The target is UPF0235 protein A3I24_02115, from Bacteria candidate phyla.

Target sequence: MIIQVKAKPASKEEKIIKISEKEFEVWVKESPIQGRANMAIIKALADYFKVPSSAVRIISGYTSRLKVLSIEGK

Starting antibody Fv: VH: QVQLVQSGAEVKKPGASVKVSCKASGYNSDDLYIHWVRQAPGQGLEWMGYIFVGVGVTKYNEKFKGKATMTSDTSASTAYMELSSLRSDDTAVYYCARQGDYTDPLAYWGQGTTVTVSS VL: DIVMTQSPSTLSASVGDRVTITCKASQSIDDELAWYQQKPGKAPKLLISDAKNLASGVPSRFSGSGSGTEFTLTISSLQPDDFATYFCQQNYGFPATFGQGTKLEIK

Predicted structure:
């Protein structure tokens, strides 16, 4: 499954907001520096979709708040 | 060193279509995404949508669904926007733009493509 | 859609003046606001990201402030190169939206 994510890094809270079937807003406390926010986003989505973190991959938008991810097994 | 170069000006009649191109240089196309923004004469700016060039994933402003179709050619590092069923109120400058790294605002802009629709 | 309203629509000022332009959002957008400068026949140029972060290469006389629903762009000492139209833009929600613009003219 391919999803689009608007990331909100360095936020005061952690949450996932479902915008539509394949569109999500993901808030993480981690900053975007050194890939910290990206790792937190992957973990949060893995927990949300109840899949291993290895099943969640960023396929575009590594240095952007707008990202495209693949979710294996969904 | 990042540059966005758009195709030249177009004059069209009502009912025709037009395809505007935006070629990125200095980018890896696997992580390239392009926004499209329009500006009618003497008017403000309207966000039309974006495309992730490497994967072809799009998001449209609902206002432009059915009017605009965004596509890409990953091997050419090029985004395209086609406007269909042109009307006179589609007369505008159409910009492509890209966000800067670790920022969301549009840091890099193409020079704009003027599309004129007249009878 | 989140409506962005700028004031004033037109501003006349002299070189050396301190100028303030205001942008108001129809709902809270936290700090997800950008400012752009546009000269006739040219593409917009990014000035400020995230309400107050000066973009690379932008002179320090430009500054931004605000959060939530009200934001300001300030030019501390107006230079001849600063006569242009200024736009705010929110990146908080889709569709991204721009203010209607503020034209800054020489007095």
């Amino acid at each position: 499954m391919i999803i689009q994510v608007k990331a909100k890094p360095a936020s005061k809270e952690e949450k996932i907001i479902k915008i539509s079937e394949k569109e999500f807003e993901v808030w993480v406390k981690e900053s975007p520096i050194q890939g910290r926010a990206n790792m937190a986003i992957i973990k949060a989505l893995a927990d949300y979709f109840k899949v291993p973190s290895s099943a969640v991959r960023i396929i575009s938008g590594y240095t952007s708040r707008l990202k495209v991810l693949s979710i294996e097994g969904k | 060193q990042v540059q966005l170069v758009q195709s030249g000006a177009e004059v069209k009649k009502p009912g025709a279509s037009v395809k505007v191109s935006c070629k990125a240089s200095g980018y890896n196309s696997d992580d390239l995404y392009i926004h499209w923004v329009r500006q009618a004469p003497g008017q403000g700016l309207e966000w039309m949508g974006y495309i992730f060039v490497g994967v072809g994933v799009t998001k449209y402003n609902e206002k432009f669904k059915g009017k605009a179709t965004m596509t890409s050619d990953t091997s050419a590092s090029t985004a395209y926007m086609e406007l269909s069923s042109l009307r006179s109120d589609d007369t505008a400058v159409y910009y492509c733009a890209r966000q800067g790294d670790y920022t969301d605002p549009l840091a890099y802009w193409g020079q704009g493509t003027t599309v004129t629709v007249s009878s | 859609d989140i409506v962005m309203t700028q004031s004033p629509s037109t501003l006349s000022a002299s070189v050396g003046d301190r100028v303030t332009i205001t942008c108001k959002a129809s709902q809270s957008i936290d700090d997800e606001l950008a400012w752009y400068q546009q000269k006739p026949g040219k593409a917009p140029k990014l000035l400020i990201s995230d309400a107050k972060n000066l973009a690379s290469g932008v002179p320090s006389r430009f500054s931004g402030s605000g959060s939530g629903t009200e934001f300001t762009l300030t030019i501390s000492s107006l230079q001849p190169d600063d006569f242009a139209t200024y736009f705010c833009q929110q990146n908080y929600g889709f569709p991204a939206t721009f203010g209607q613009g503020t034209k800054l003219e020489i007095k």

All structures and binding effects here are computed estimates, and confirming them would take experiments.

## Design 1: H:Tyr33

Asparagine in place of H:Tyr33, in CDR-H1, ranks better than the starting antibody. (H: and L: mark the binder's heavy and light chains, each numbered sequentially; target residues have no prefix.) The tyrosine rests against Ser64, whereas asparagine hydrogen-bonds to it, and H:Asp31 gains a hydrogen bond to Thr63. A compact polar group seems to suit this hydroxyl-rich target loop. This design becomes the parent for the next mutation.

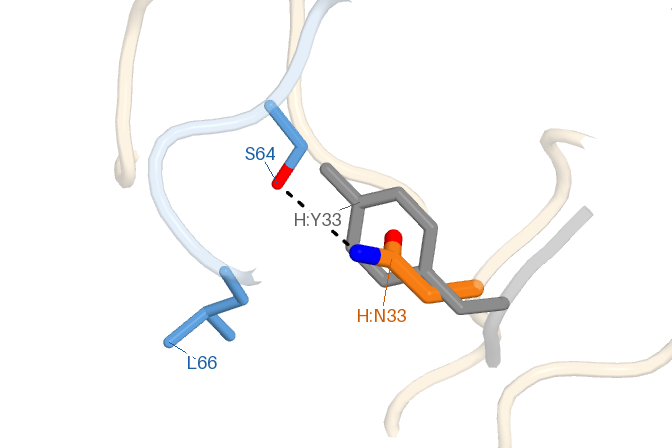
Asparagine (orange) in place of H:Tyr33 (gray), with target residues Ser64 and Leu66 (blue). Here and below, any dashes link polar atoms that lie close in one sampled model; the text goes by what most predictions agree on, which may be fewer bonds.

## Design 2: H:Phe52 and H:Tyr102

Valine in place of H:Phe52 (CDR-H2) and glycine in place of H:Tyr102 (CDR-H3) give a predicted loss. The phenylalanine lies across Ser60, Leu66, Lys67 and Val68, while valine only grazes Ser60 and Val68. Glycine still bonds to Thr63 through its backbone but gives up the tyrosine's packing against Pro32 and Thr63. Losing either ring could be responsible.

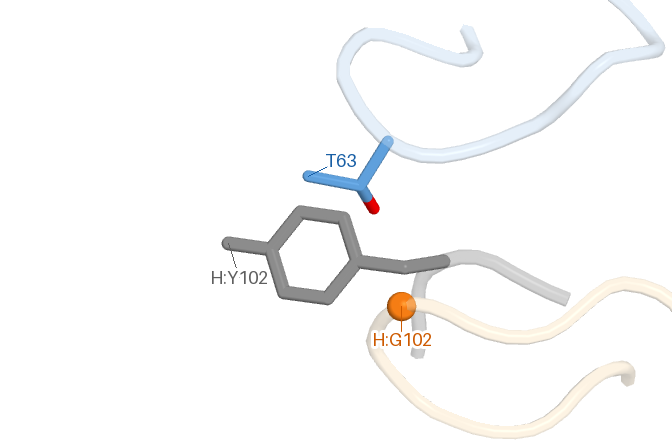
Glycine in place of H:Tyr102 near Thr63, with the old binder laid onto the new pose.

## Design 3: H:Asp31

Glutamate in place of H:Asp31, in CDR-H1, ranks about the same, so the parent stays. Aspartate hydrogen-bonds to the backbone of Gly61, Tyr62 and Thr63 and to the Thr63 side chain. The longer glutamate holds only Tyr62, and H:Asn33 loses its bond to Ser64. The thinner contacts do not explain the tie.

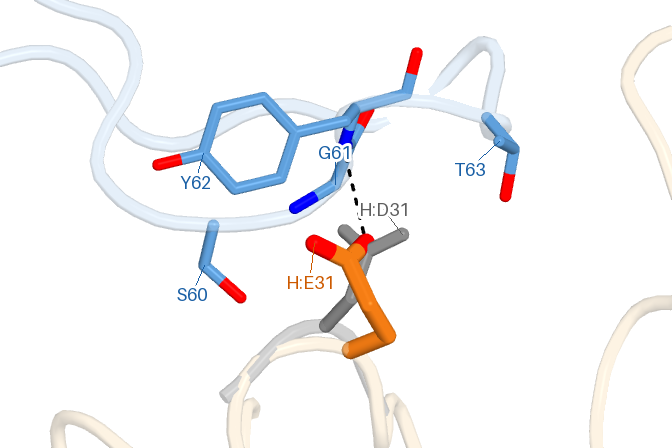
Glutamate in place of H:Asp31, beside Ser60, Gly61, Tyr62 and Thr63.

## Design 4: H:Asp104 and L:Tyr92

Glycine in place of H:Asp104 (CDR-H3), paired with phenylalanine in place of L:Tyr92 (CDR-L3), is computed to be favorable. Glycine gives up a salt bridge to Lys6 and most contact with Arg65, while the backbone hydrogen bond from L:92 moves from Lys8 to Lys6. H:Tyr102 now also meets Pro9, Asn38 and Ser64. Glycine may let CDR-H3 settle more comfortably, though neither mutation is tested alone. Both are carried forward.

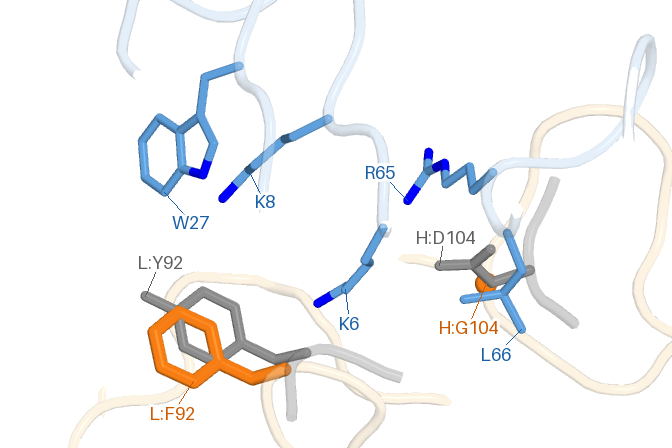
Phenylalanine in place of L:Tyr92 and glycine in place of H:Asp104, with Lys6, Lys8, Trp27 and Arg65.

## Design 5: H:Phe52 and H:Gln99

With valine in place of H:Phe52 and alanine in place of H:Gln99 (CDR-H3), the design ranks far worse. Valine keeps only Val68 from the ring's broad footprint. Alanine loses the glutamine's hydrogen bond to Ser64 and its contact with Leu66. H:Asn33 picks up a bond to the Leu66 backbone, apparently too little to offset trimming both side chains.

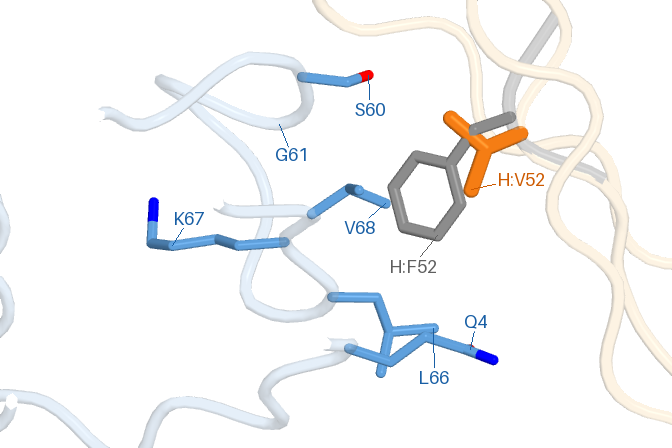
Valine in place of H:Phe52, facing Ser60, Leu66, Lys67 and Val68.

## Design 6: H:Asp30

Asparagine in place of H:Asp30, in CDR-H1, is computed to be neutral and is not kept. Aspartate bonds to Ser60 through its own backbone, and asparagine only brushes that residue. With the contact coming from the main chain, the charge here probably matters little.

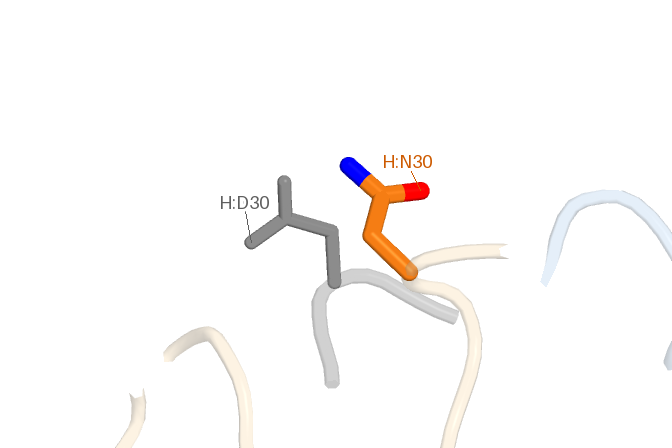
Asparagine in place of H:Asp30, with no target residue close enough to draw.

## Design 7: L:Asn91

Aspartate in place of L:Asn91, in CDR-L3, leaves the ranking essentially unchanged, and the parent stands. These similarly shaped residues make the same backbone hydrogen bond to Lys6. L:Phe94 gains contact with Lys6 while H:Tyr102 lets go of Pro9 and Asn38, suggesting that those outlying tyrosine contacts are dispensable.

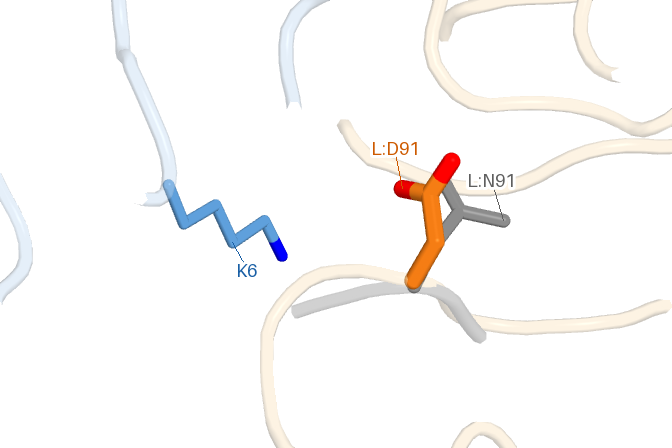
Aspartate in place of L:Asn91, next to Lys6.

## Design 8: H:Asp30, H:Lys59 and L:Asp50

Tyrosine in place of H:Asp30, glutamine in place of H:Lys59 (CDR-H2) and methionine in place of L:Asp50 (CDR-L2) produce a large predicted loss. Tyrosine keeps the backbone bond to Ser60 and adds another to Gly61. However, the H:59 salt bridge to Glu23 becomes a hydrogen bond, and the L:50 salt bridge to Arg65 becomes simple packing. The lost charge pairing is a likely cause, though no mutation is isolated.

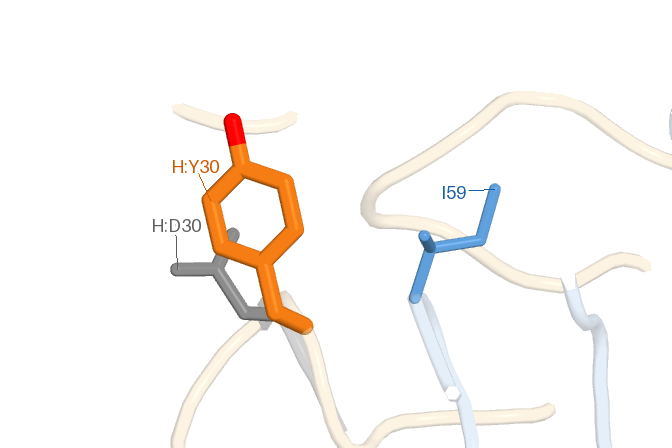
Tyrosine in place of H:Asp30, near Ile59.

## Design 9: H:Thr103

Serine in place of H:Thr103, in CDR-H3, ties with the parent in silico and is not adopted. Both residues only skim Arg65, so the threonine's methyl group appears to add little at the interface.

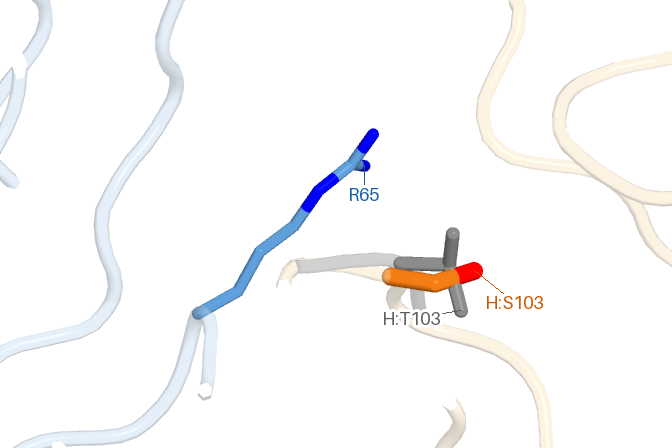
Serine in place of H:Thr103, near Arg65.

## Design 10: H:Tyr102, H:Gly104 and L:Phe94

This design has aspartate in place of H:Tyr102, tyrosine in place of H:Gly104 and isoleucine in place of L:Phe94 (CDR-L3), and it underperforms in silico. Aspartate retains Pro32 and the backbone bonds to Thr63 and Arg65, but loses the rest of the ring's wide reach. Isoleucine loses hold of Leu66, and L:Asp30 loses its salt bridge to Lys8. The new tyrosine lies against Lys6 and Arg65 and bonds to the Ala7 backbone, seemingly without making up the difference.

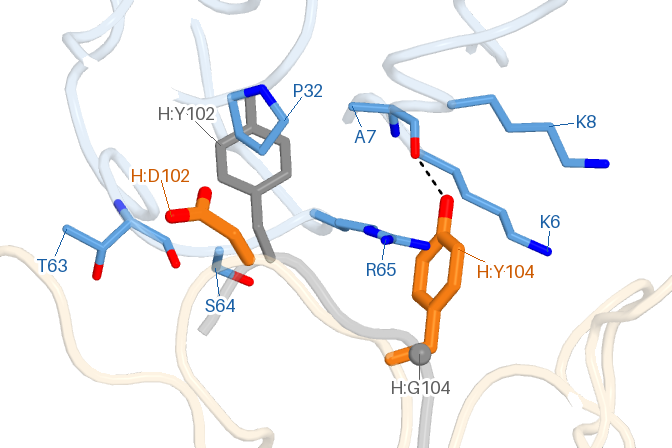
Aspartate in place of H:Tyr102 and tyrosine in place of H:Gly104, with Lys6, Ala7, Pro32, Thr63 and Arg65.

## Design 11: H:Asn33 and L:Asp30

Arginine in place of H:Asn33 and glutamate in place of L:Asp30 (CDR-L1) are together computed to be strongly unfavorable. Arginine keeps a bond to Ser64 and reaches Leu66, but H:Gln99 loses both of those partners, as though crowded out. At L:30, the salt bridge to Lys8 gives way to a glancing contact with Trp27. Keeping the charge does not guarantee keeping the ion pair.

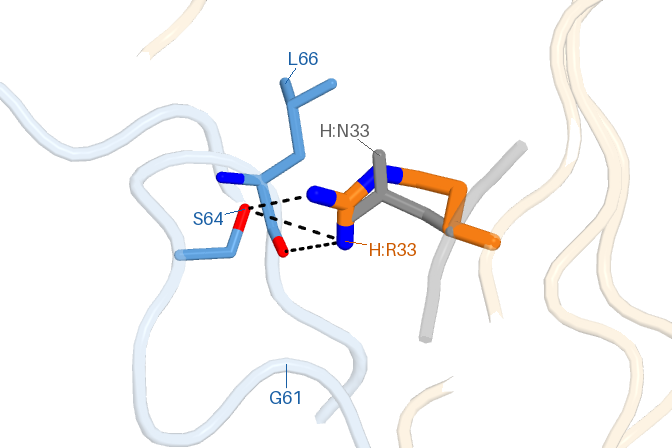
Arginine in place of H:Asn33, with Gly61, Ser64 and Leu66.

## Design 12: H:Asp31

Tyrosine in place of H:Asp31 ranks far worse. The ring leans on Tyr62, but all of the aspartate's hydrogen bonds to the Gly61–Thr63 loop disappear, and H:Tyr102 loses Pro9 and Asn38. A carboxylate accepts hydrogen bonds well from backbone amides and hydroxyls, a job this bulky ring apparently cannot take over.

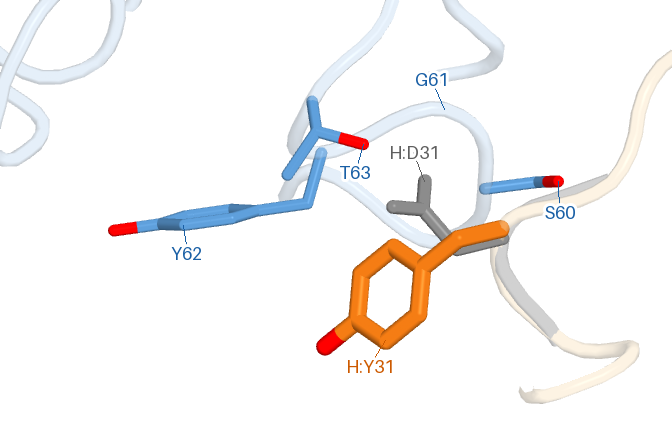
Tyrosine in place of H:Asp31, beside Ser60, Gly61, Tyr62 and Thr63.

## Design 13: H:Asn33, H:Phe52 and H:Gly104

Tyrosine in place of H:Asn33, threonine in place of H:Phe52 and asparagine in place of H:Gly104 bring a steep predicted loss. The restored tyrosine meets Ser60, Gly61 and Leu66 but makes no bond to Ser64, and H:Asp31 loses its bonds to Thr63, mirroring design 1. Threonine hardly reaches Ser60 and Val68, and the asparagine finds no stable partner. Bulk at H:33 may disturb the polar network, but the blame cannot be apportioned.

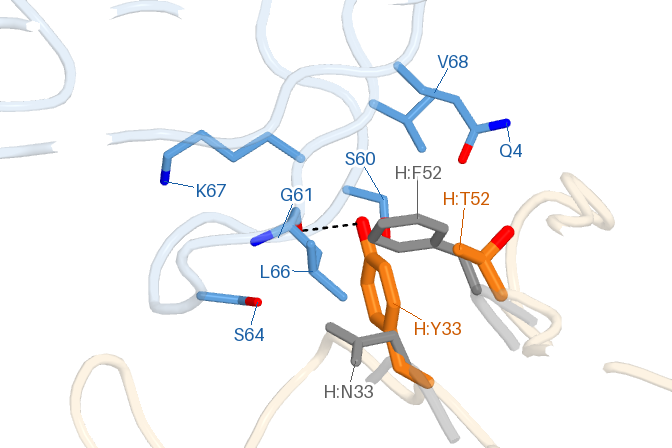
Tyrosine in place of H:Asn33 and threonine in place of H:Phe52, with Ser60, Gly61, Ser64, Leu66 and Val68.

## Design 14: H:Asp31

Threonine in place of H:Asp31 is computed to be unfavorable. Like tyrosine, it touches Tyr62 without hydrogen-bonding to the loop, and H:Tyr102 again sheds some contacts. Being small and polar seems insufficient. Since glutamate is tolerated and both neutral replacements are not, this position probably prefers an acid.

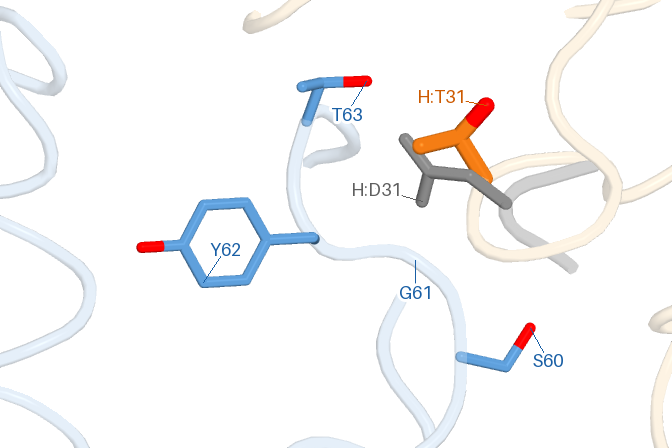
Threonine in place of H:Asp31, beside Ser60, Gly61, Tyr62 and Thr63.

## Design 15: H:Thr103 and L:Glu32

With tyrosine in place of H:Thr103 and aspartate in place of L:Glu32 (CDR-L1), the design underperforms by a wide margin in silico. Where threonine makes little contact, tyrosine spreads over Pro9, Pro32 and the Thr63–Arg65 stretch and bonds to Asn38 and Lys67. That site belongs to H:Tyr102 in the parent, so the rings may compete. The shorter acid at L:32 keeps its salt bridge to Lys8 but trades Lys6 for Arg65. Either change could carry the cost.

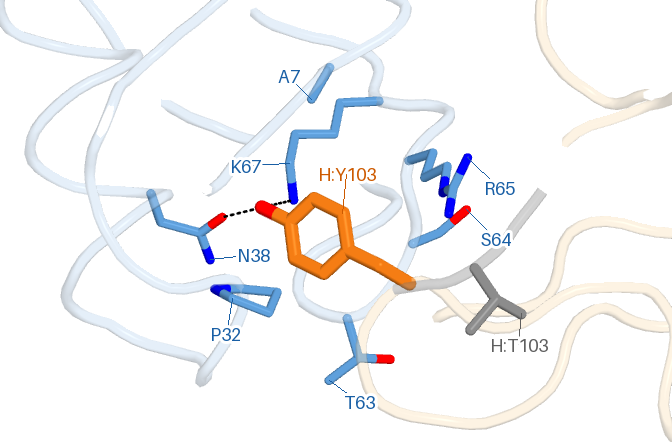
Tyrosine in place of H:Thr103, among Pro32, Asn38, Thr63, Ser64, Arg65 and Lys67.

## Design 16: H:Phe52, H:Gly54 and H:Gln99

Threonine in place of H:Phe52, asparagine in place of H:Gly54 (CDR-H2) and glutamate in place of H:Gln99 yield a predicted gain, and all three enter the parent. Threonine retains only Val68 from the ring's footprint. Where glycine has no lasting contact, asparagine hydrogen-bonds to Ser60 and the Ile59 backbone. Glutamate keeps the bond to Ser64 but leaves Leu66.

Nearby, H:Asp30 gains contacts with Gly61 and Tyr62, and H:Asn33 bonds to the Leu66 backbone. In exchange, H:Asp31 loses its bond to Gly61, H:Tyr50 its bond to Gln4, and H:Val57 its contact with Val68. Every earlier design that shrinks H:Phe52 ranks below its parent, so the new polar contacts plausibly compensate here, although the credit belongs to the set.

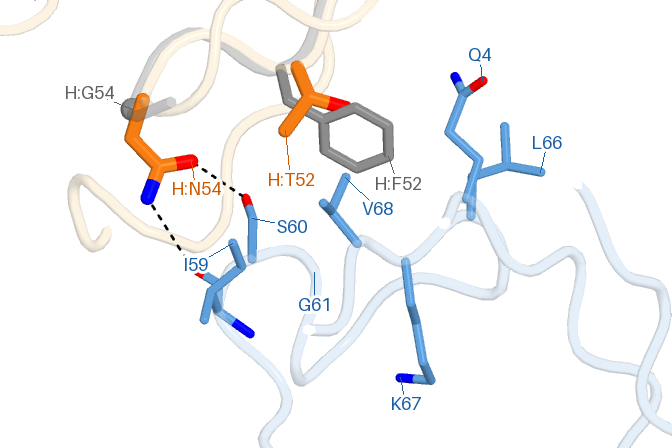
Threonine in place of H:Phe52 and asparagine in place of H:Gly54, with Ile59, Ser60, Leu66 and Val68.

## Design 17: H:Asp31, H:Lys59 and H:Asp101

Glutamate in place of H:Asp31, leucine in place of H:Lys59 and isoleucine in place of H:Asp101 (CDR-H3) together rank worse than the new parent. Glutamate keeps its bonds to Thr63 but not to the Tyr62 backbone. Leucine forfeits the salt bridge to Glu23, and isoleucine loses the aspartate's hydrogen bond to Thr63. Glutamate alone is neutral in an earlier parent, which points tentatively to the hydrophobic replacements.

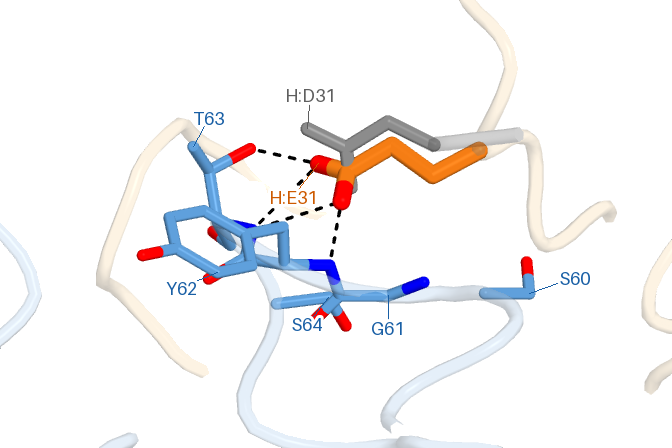
Glutamate in place of H:Asp31, with Gly61, Tyr62, Thr63 and Ser64.

## The resulting antibody

Design 16 is the best overall. It ranks far better than the start, and its interface is predicted with confidence. It carries H:Asn33, H:Thr52, H:Asn54, H:Glu99, H:Gly104 and L:Phe92.

Final sequence: VH: QVQLVQSGAEVKKPGASVKVSCKASGYNSDDLNIHWVRQAPGQGLEWMGYITVNVGVTKYNEKFKGKATMTSDTSASTAYMELSSLRSDDTAVYYCAREGDYTGPLAYWGQGTTVTVSS VL: DIVMTQSPSTLSASVGDRVTITCKASQSIDDELAWYQQKPGKAPKLLISDAKNLASGVPSRFSGSGSGTEFTLTISSLQPDDFATYFCQQNFGFPATFGQGTKLEIK

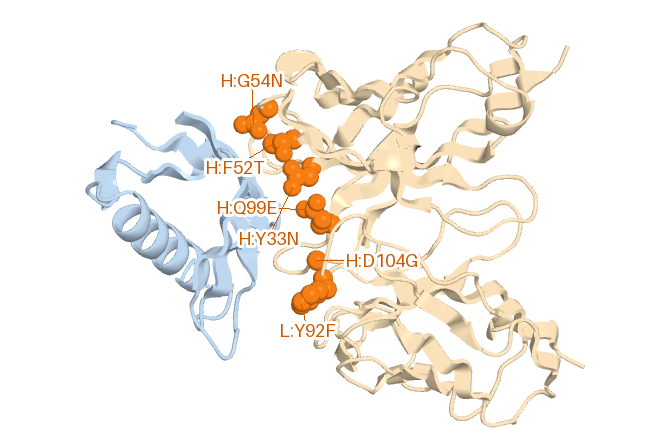
The whole final complex, with the target pale blue, the binder pale orange and side chains that differ from the start as orange spheres.

## What this target wants

The predictions favor compact hydrogen-bonding side chains along the target's Ile59–Ser64 stretch. The clearest evidence, from single mutations, supports an acid at H:31 and asparagine over tyrosine at H:33. Combined mutations also point to asparagine at H:54 facing Ile59 and Ser60, glutamate or glutamine at H:99 facing Ser64, and aspartate at H:101 facing Thr63.

Around this polar center, the favored models keep H:Tyr102 against Pro32 and Thr63, H:Tyr50 and L:Phe94 against Leu66, and H:Val55 against Ile59 and Val68. They pair H:Lys59 with Glu23, L:Glu32 with Lys8 and L:Asp50 with Arg65. H:Gly104 and L:Phe92 are favored as a pair, while conservative changes at H:30, H:103 and L:91 make little difference.

The predictions argue against removing the acid at H:31 and, less directly, against bulk at H:33 or H:103, neutralizing the H:Lys59 or L:Asp50 salt bridges, stripping the H:Tyr102 ring, or shrinking H:Phe52 without adding contacts nearby.